The target is a STAS/SEC14 domain-containing protein from an unclassified Bacterioplanoides. Its site is a largely hydrophobic surface formed by helices, a neighbouring strand and loops, with charged residues along the edges. The binder is a helical minibinder of 92 residues. Nothing here has been made or tested; all structures and binding effects are predictions.

Target sequence: MIDYLPISQGNALAFRIRGTVSLEQEQHWISELQKVIDEEGKLRMMVILEEDAQWGIKAGIEDLKFALKHSKEFEKIAIVSNSQVMKWLVSIDDFFASFLNISEQHFLPEQQAEAWQWVQQ

Starting binder: EEEEEEEEEKKRRARRYLRESFPEFASRAESQLDELASSSSSSSSSREARLESLFLSLFRFIRKFLFAKDPTDEEQEEFLTLLDRIERLADQ

The two are predicted to dock like this:
């Protein structure tokens, strides 16, 4: 399930992900992101991952293909999570731990306001 | 000013690491996909678990490219090819 958050405006969008994301839900989400890229040229996102958030493999593939094709249009992505999903996204071997804050920003759920401010900066 | 220079140094090191790591990662991913494609004795659940593991590894590696380094056209094509291969195997 992908919930669009009402604070979204312009090229800065906010979403909450909970439960399993189906291929249909992912394709709809991608179409909304594509519309913003087409209209604004760039995209910024805050993505709140609930503890039970997960993608089916086909939905995950489509998500990653979209991100890869539009990598230059993504300006900022804030990930908000304190779940096992966050552990999978940022947990790497000792070498990659030293690069943790280079590519993206990760926030705890209590830092949601900070994440949203950062995305809009 | 010193903090900005340290951040740029970290980004340069990350980009260099990813560029140097890409050929080995891609070769390993292709080998795993070749094995999965040729194996008819694997159970459906074992195949799904191995495909999911490979996808997550690819996802984490590509994510680092997206934030630390833009992929070259060749790197992008290889990533897309690997993703297409995973998708085809998942449809079986």
């Amino acid at each position: 399930m992908i919930d669009y958050l009402p604070i979204s405006q312009g090229n800065a969008l906010a979403f909450r992900i909970r439960g399993t994301v189906s291929l249909e839900q992912e394709q709809h989400w991608i179409s909304e992101l594509q519309k913003v890229i087409d209209e604004e040229g760039k995209l910024r996102m805050m993505v709140i991952l609930e503890e039970d958030a997960q993608w089916g493999i086909k939905a995950g593939i489509e998500d990653l293909k979209f991100a890869l094709k539009h990598s230059k249009e993504f300006e900022k992505i804030a990930i908000v999570s304190n779940s096992q999903v966050m552990k999978w996204l940022v947990s790497i071997d000792d070498f990659f731990a030293s690069f943790l804050n280079i590519s993206e920003q990760h926030f705890l759920p209590e830092q949601q306001a900070e994440a949203w401010q950062w995305v809009q900066q | 000013e010193e903090e900005e220079e340290e951040e740029e140094e970290k980004k340069r090191r990350a980009r260099r690491y990813l560029r140097e790591s890409f050929p080995e990662f891609a070769s390993r991913a292709e080998s795993q996909l070749d094995e999965l494609a040729s194996s008819s004795s694997s159970s459906s659940s074992s195949r799904e678990a191995r495909l999911e593991s490979l996808f997550l590894s690819l996802f984490r590696f590509i994510r680092k490219f997206l934030f630390a380094k833009d992929p070259t056209d060749e790197e992008q094509e290889e990533f897309l090819t690997l993703l297409d291969r995973i998708e085809r195997l998942a449809d079986q």

Each variant is built on and compared with the template, meaning the best design so far. Changed residues are always the binder's, and their contact partners are the target's.

On the matter of Leu83 to Tyr, predicted binding suffers badly. Leu83, in the binder's third helix, packs against the target's Ile61, Leu64 and Lys65. The variant has no reliable pose, but a long aromatic ring probably overcrowds this spot.

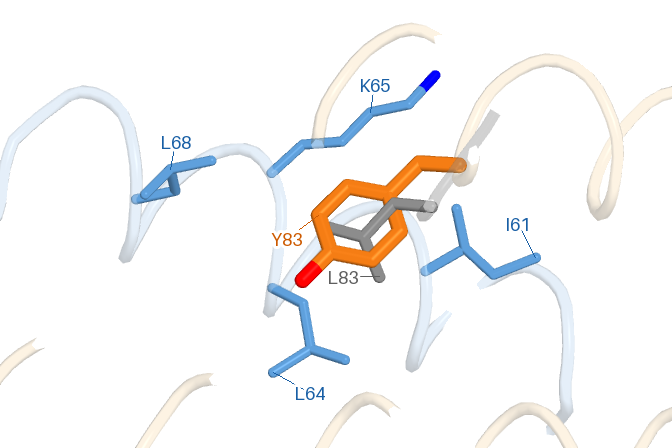
Leu83 to Tyr beside target Ile61, Leu64, Lys65 and Leu68, with the old side chain gray, the new one orange and target residues blue. The close-ups each come from a single predicted structure, whose polar contacts are dashed; some don't hold up in repeat predictions, and the text doesn't count them.

Modelling places Phe79 to Ile below the template. Either side chain touches target Leu68 from the third helix, though the ring may cover it better. Elsewhere, binder Lys69 gains a hydrogen bond to the Phe74 backbone, while binder Arg63 loses one to the Leu89 backbone and binder Lys64 leaves Ile92.

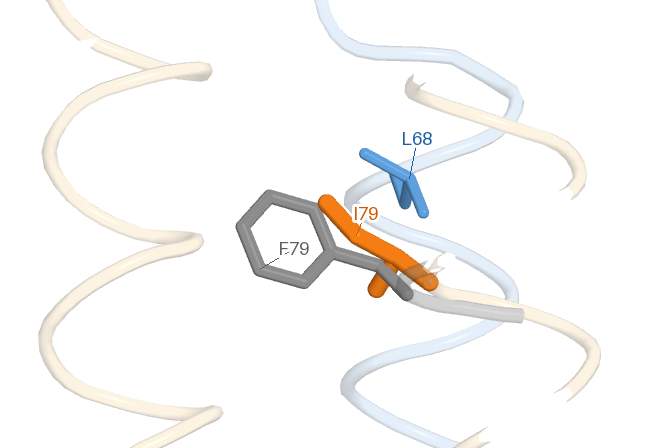
Phe79 to Ile next to target Leu68.

The Ile62 to Ala variant is expected to lose affinity. In the second helix, isoleucine spans the target's Leu64 and Leu68, whereas alanine reaches only Leu64. Binder Leu66 also comes off Ala67, so the lone methyl group seems to leave this patch underfilled.

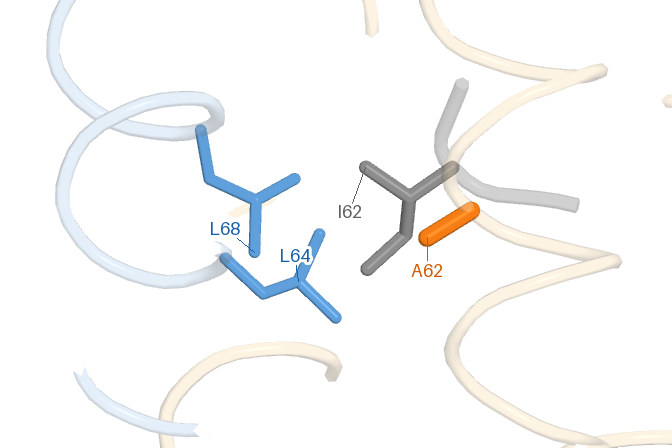
Ile62 to Ala with target Leu64 and Leu68.

For the binder carrying Ala14 to Gln, predicted association is about on par with the template. Ala14, in the first helix, rests on target Phe99, and glutamine finds no lasting partner. That small contact apparently matters little, and alanine stays.

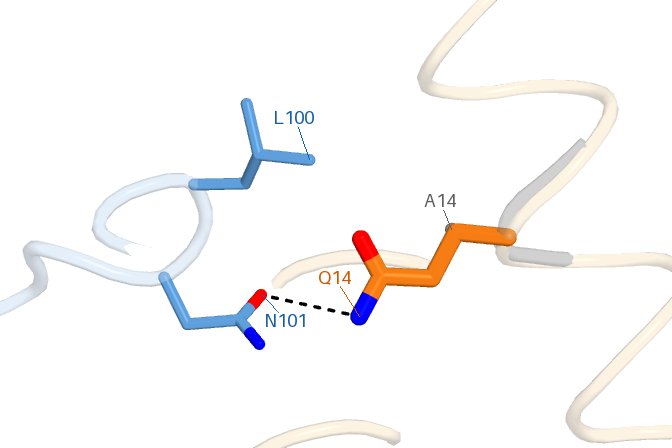
Ala14 to Gln near target Leu100 and Asn101, with the old binder laid onto the new pose.

Basically, Leu83 to Gln pushes predicted binding sharply downward. No dependable pose emerges, but the change puts a polar amide where leucine meets target Ile61, Leu64 and Lys65. Taken with the tyrosine result, this suggests the position needs both modest size and a nonpolar surface.

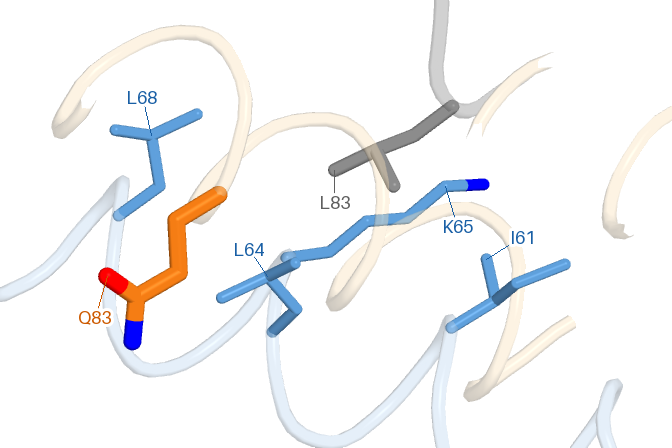
Leu83 to Gln laid onto the earlier pose, among target Ile61, Leu64, Lys65 and Leu68.

Against the template, the Lys11 to Leu variant loses heavily on predicted affinity. Lys11 lies against target Ile102 from the first helix, and the variant cannot be placed with confidence. Leucine ought to suit such a neighbour, so the contacts don't explain this.

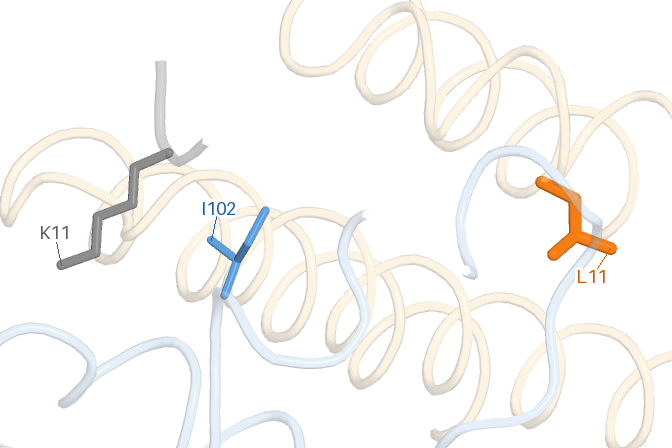
Lys11 to Leu laid onto the earlier pose, beside target Ile102.

With Arg60 to Phe, Leu66 to Gln and Leu80 to Gln together, predicted binding suffers. Arg60 only grazes the target's Trp88 and Ser91, but Leu66 packs against Ala67, Leu68 and Ser71, and Leu80 against Lys65 and Leu68. Making both leucines polar is a plausible cost, although the pose is uncertain and no single change can be blamed.

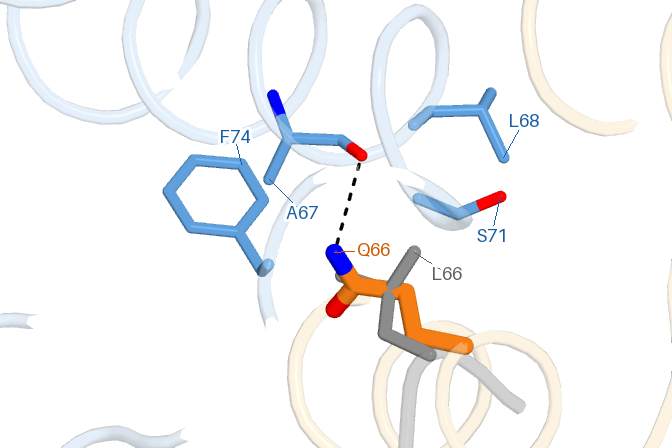
Leu66 to Gln with target Ala67, Leu68, Ser71 and Phe74.

Modelling puts the combination of Arg63 to Glu, Asp84 to Thr and Asp91 to His far below the template. The original residues form salt bridges with the target's Glu104, Lys65 and Lys58 respectively, and Arg63 also packs on Leu89 and hydrogen bonds to its backbone. There is no trustworthy new pose, but removing two complementary charges and reversing another probably accounts for the drop.

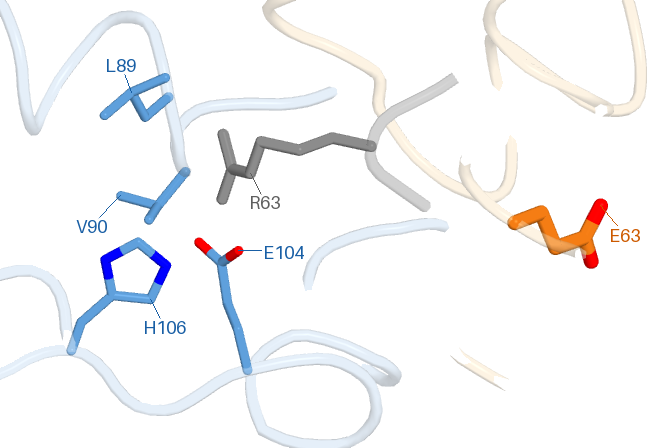
Arg63 to Glu laid onto the earlier pose, near target Leu89, Val90, Glu104 and His106.

The variant with Ala14 to Trp, Arg60 to Tyr and Phe67 to Asn is expected to lose affinity. It adds bulk where Ala14 meets target Phe99 and Arg60 skims Trp88 and Ser91, and removes the ring touching Ile77. With the pose unresolved, crowding and lost packing both remain possible causes.

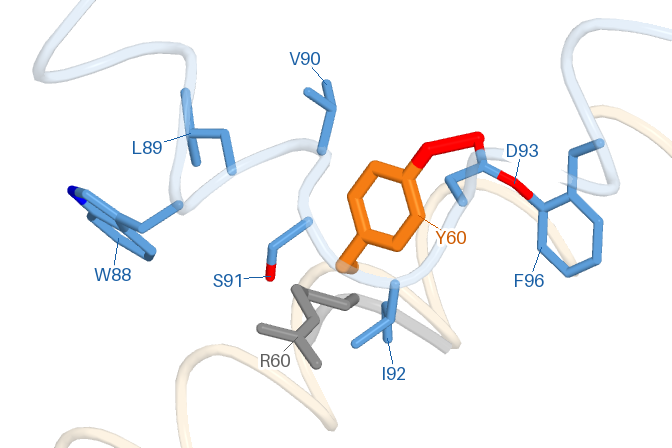
Arg60 to Tyr near target Trp88, Leu89, Ser91 and Phe96.

For the binder carrying Lys64 to Gln, predicted association roughly matches the template. This second-helix lysine lies against the target's Ile92 and Phe96, and glutamine keeps only Phe96. The charge seems dispensable in this setting, but with nothing gained, lysine stays.

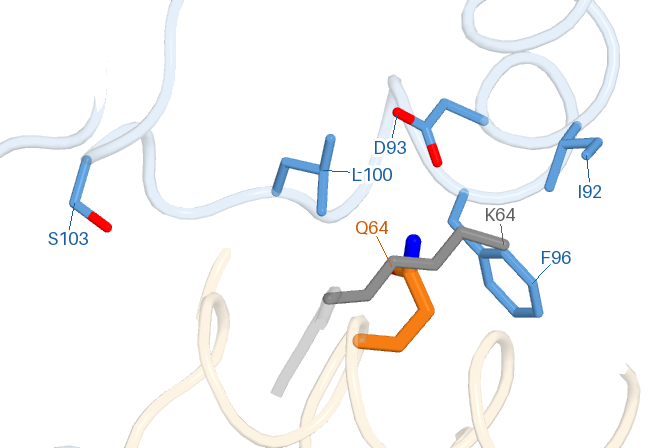
Lys64 to Gln with target Ile92, Asp93 and Phe96.

Making Ile62 to Gln, Leu80 to Glu and Asp84 to Asn at once pushes predicted binding steeply downward. The first two put polar groups where hydrophobic ones cover target Leu68, and the third neutralizes a partner of Lys65. Any of these could contribute, and the model settles on no clear pose.

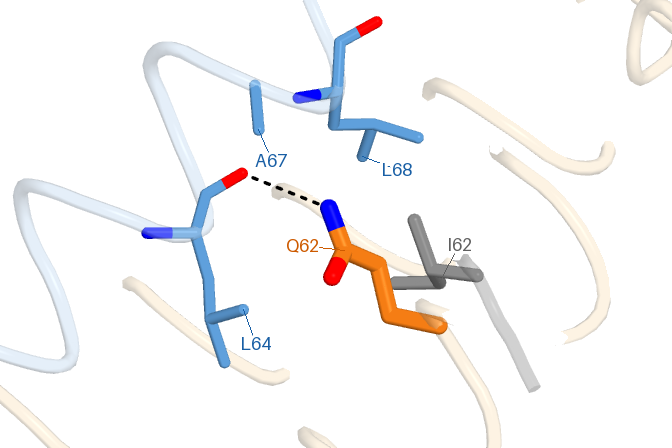
Ile62 to Gln beside target Leu64, Ala67 and Leu68.

Against the template, the Lys10 to Arg variant wins on predicted affinity. This first-helix position hardly reaches the target, brushing Phe99 before and Phe95 after. Binder Leu80 picks up target Lys69 while binder Phe67 leaves Ile77, which offers no clear explanation. Arg10 joins the template.

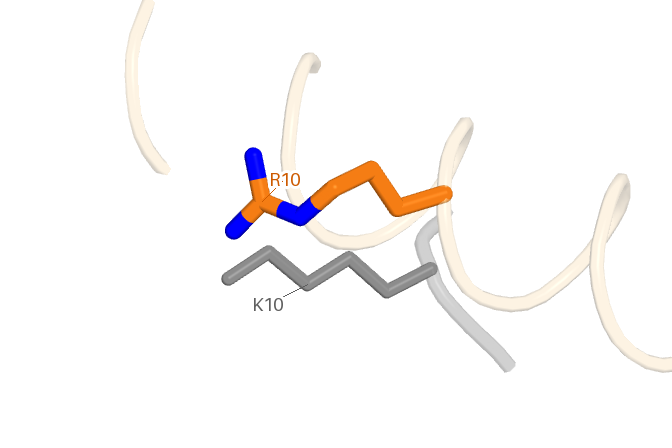
Lys10 to Arg, with the old binder laid onto the new pose and no target residue close enough to draw.

As for Phe67 to Ile, predicted binding improves. In the current template this second-helix ring lies against the target's Leu100 and Glu104, and isoleucine keeps just Leu100. Binder Arg60 and Lys69 gain hydrogen bonds to the target backbone at Trp88 and Phe74 respectively, so the smaller side chain may let the helix seat better. Ile67 is carried forward.

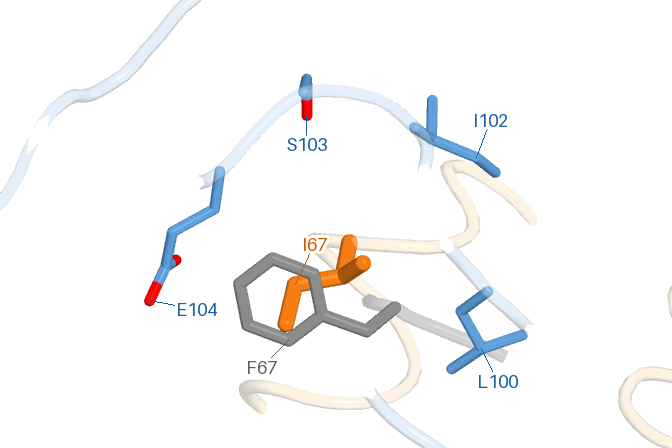
Phe67 to Ile with target Leu100, Ile102, Ser103 and Glu104.

Modelling ranks Lys64 to Arg below the template. Lys64 now forms a salt bridge with target Asp93, whereas arginine lies on Phe96 instead, and binder Arg60 loses its bond to Trp88. Since glutamine was tolerated earlier, the trouble may be arginine's bulk as much as the missing bridge.

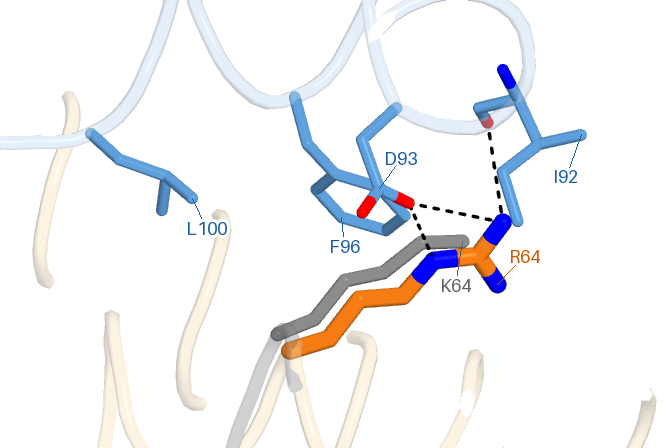
Lys64 to Arg near target Ile92, Asp93, Phe96 and Leu100.

The Lys11 to Leu variant, built on the updated template, is expected to lose a great deal of affinity. Lys11 now only brushes target Phe99, and leucine again yields no reliable pose. The loss is consistent across both templates, but so faint a contact doesn't explain it.

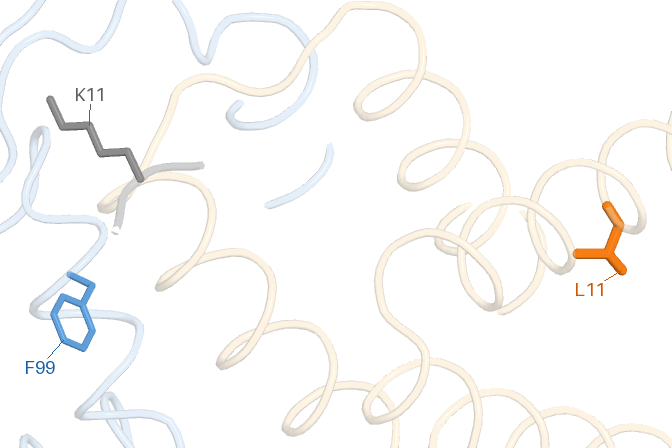
Lys11 to Leu laid onto the earlier pose, beside target Phe99.

For the binder carrying Ile86 to Asp, predicted association is strongly disfavored. Ile86 packs against the target's Ile57 and Ile61 from the third helix. The variant's placement is uncertain, but burying a carboxylate against two isoleucines would likely be costly.

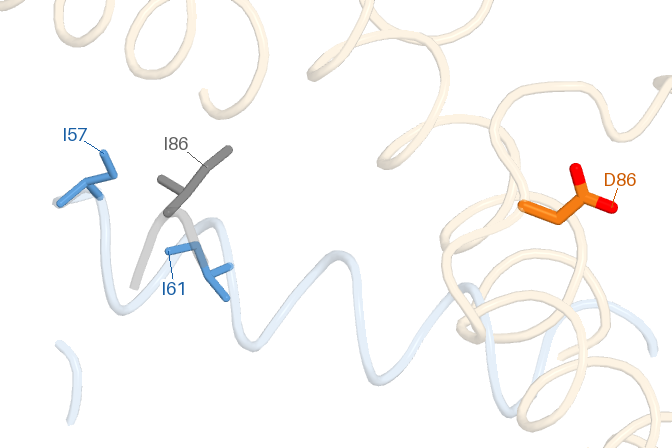
Ile86 to Asp laid onto the earlier pose, with target Ile57 and Ile61.

Together, Leu66 to Val, Ile67 to Tyr and Lys69 to Tyr push predicted binding a long way down. Position 66 keeps target Leu68 but trades Ala67 for Ser71, position 67 moves from Leu100 to Ile77, and loop position 69 loses its bond to the Phe74 backbone. Binder Asp70 and Gln76 gain contacts, but Arg60 and Arg63 lose their backbone bonds and Leu83 leaves target Ile61. The binder appears to shift, though which change drives that is unclear.

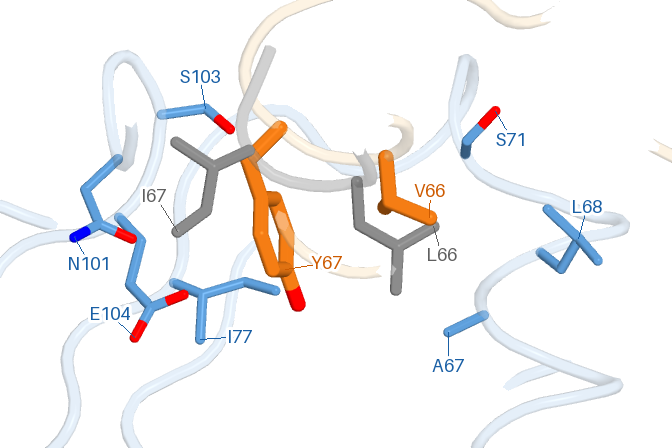
Ile67 to Tyr and Leu66 to Val, with target Ala67, Leu68, Ser71 and Ile77.

Against the template, the Ile67 to Trp variant loses on predicted affinity. Tryptophan reaches target Phe99 as well as Leu100, but the backbone bonds made by binder Arg60 and Lys69 disappear. These are the bonds that arrived with isoleucine, which suggests a large ring here disturbs its neighbours.

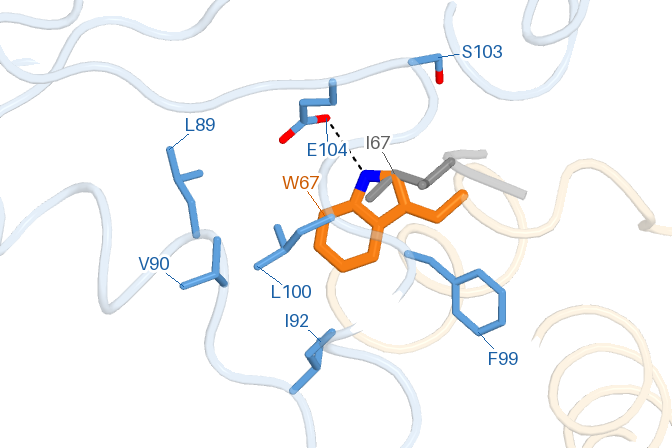
Ile67 to Trp near target Phe99, Leu100, Ser103 and Glu104.

With Ser42 to Leu, Pro71 to Val and Gln76 to Ile combined, predicted binding improves. Loop position 42 has no steady contact either way, and Val71, also in a loop, just grazes target Ser71. In the third helix, Gln76 only skims the target's Leu68 and Lys69, while Ile76 packs on Leu68. Binder Lys69 gains Ser103, and Arg60 loses its Trp88 bond. Better cover for Leu68 is a reasonable guess, but no change is isolated, and all three are kept.

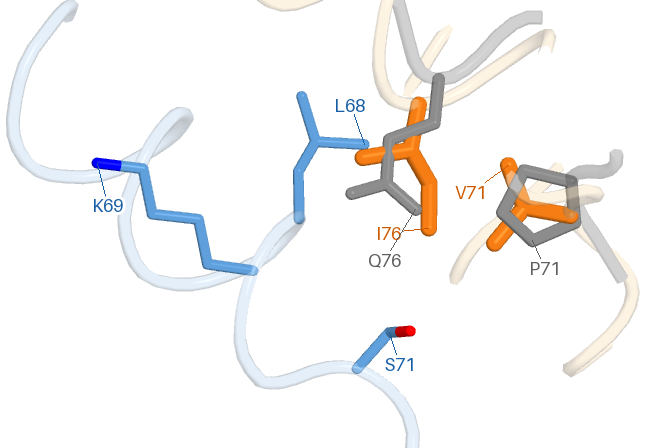
Gln76 to Ile and Pro71 to Val, with target Leu68, Lys69 and Ser71.

That variant is the best overall, carrying Lys10 to Arg, Ser42 to Leu, Phe67 to Ile, Pro71 to Val and Gln76 to Ile. It is predicted to bind far better than the start, with a confidently modelled interface.

Final binder: EEEEEEEEERKRRARRYLRESFPEFASRAESQLDELASSSSLSSSSREARLESLFLSLFRFIRKFLIAKDVTDEEIEEFLTLLDRIERLADQ

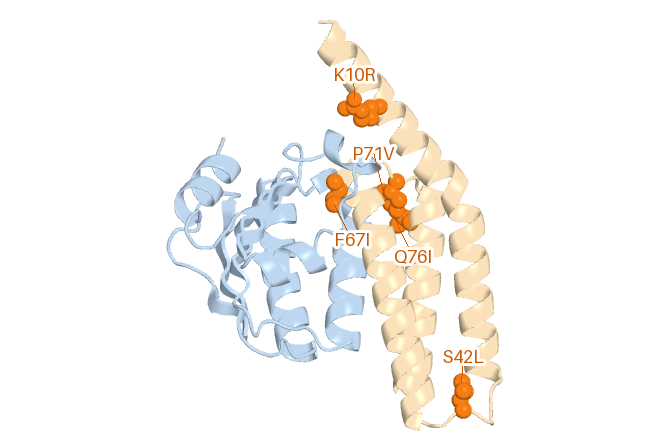
The final complex, with the target pale blue, the binder pale orange and side chains that differ from the start as orange spheres.

For this target, the predictions favor hydrophobic cover along Ile57, Ile61, Leu64 and Leu68. On the binder, the clearest evidence supports leucine at 83, isoleucine at 62 and 86, and phenylalanine at 79, with Phe55, Phe59, Ile76 and Leu80 completing the surface. The binder's first helix covers target Phe95, Phe96 and Phe99, and position 67 does better with isoleucine than with phenylalanine or tryptophan.

Around that core, the models favor complementary charges, though these are not tested singly: binder Arg63 facing Glu104, Asp84 and Glu87 facing Lys65, and Asp91 facing Lys58. They also prefer arginine at binder position 10 and lysine at 11, for reasons the contacts leave open. They disfavor polar or charged groups in the hydrophobic core, alanine at 62, tyrosine at 83, arginine at 64 and leucine at 11.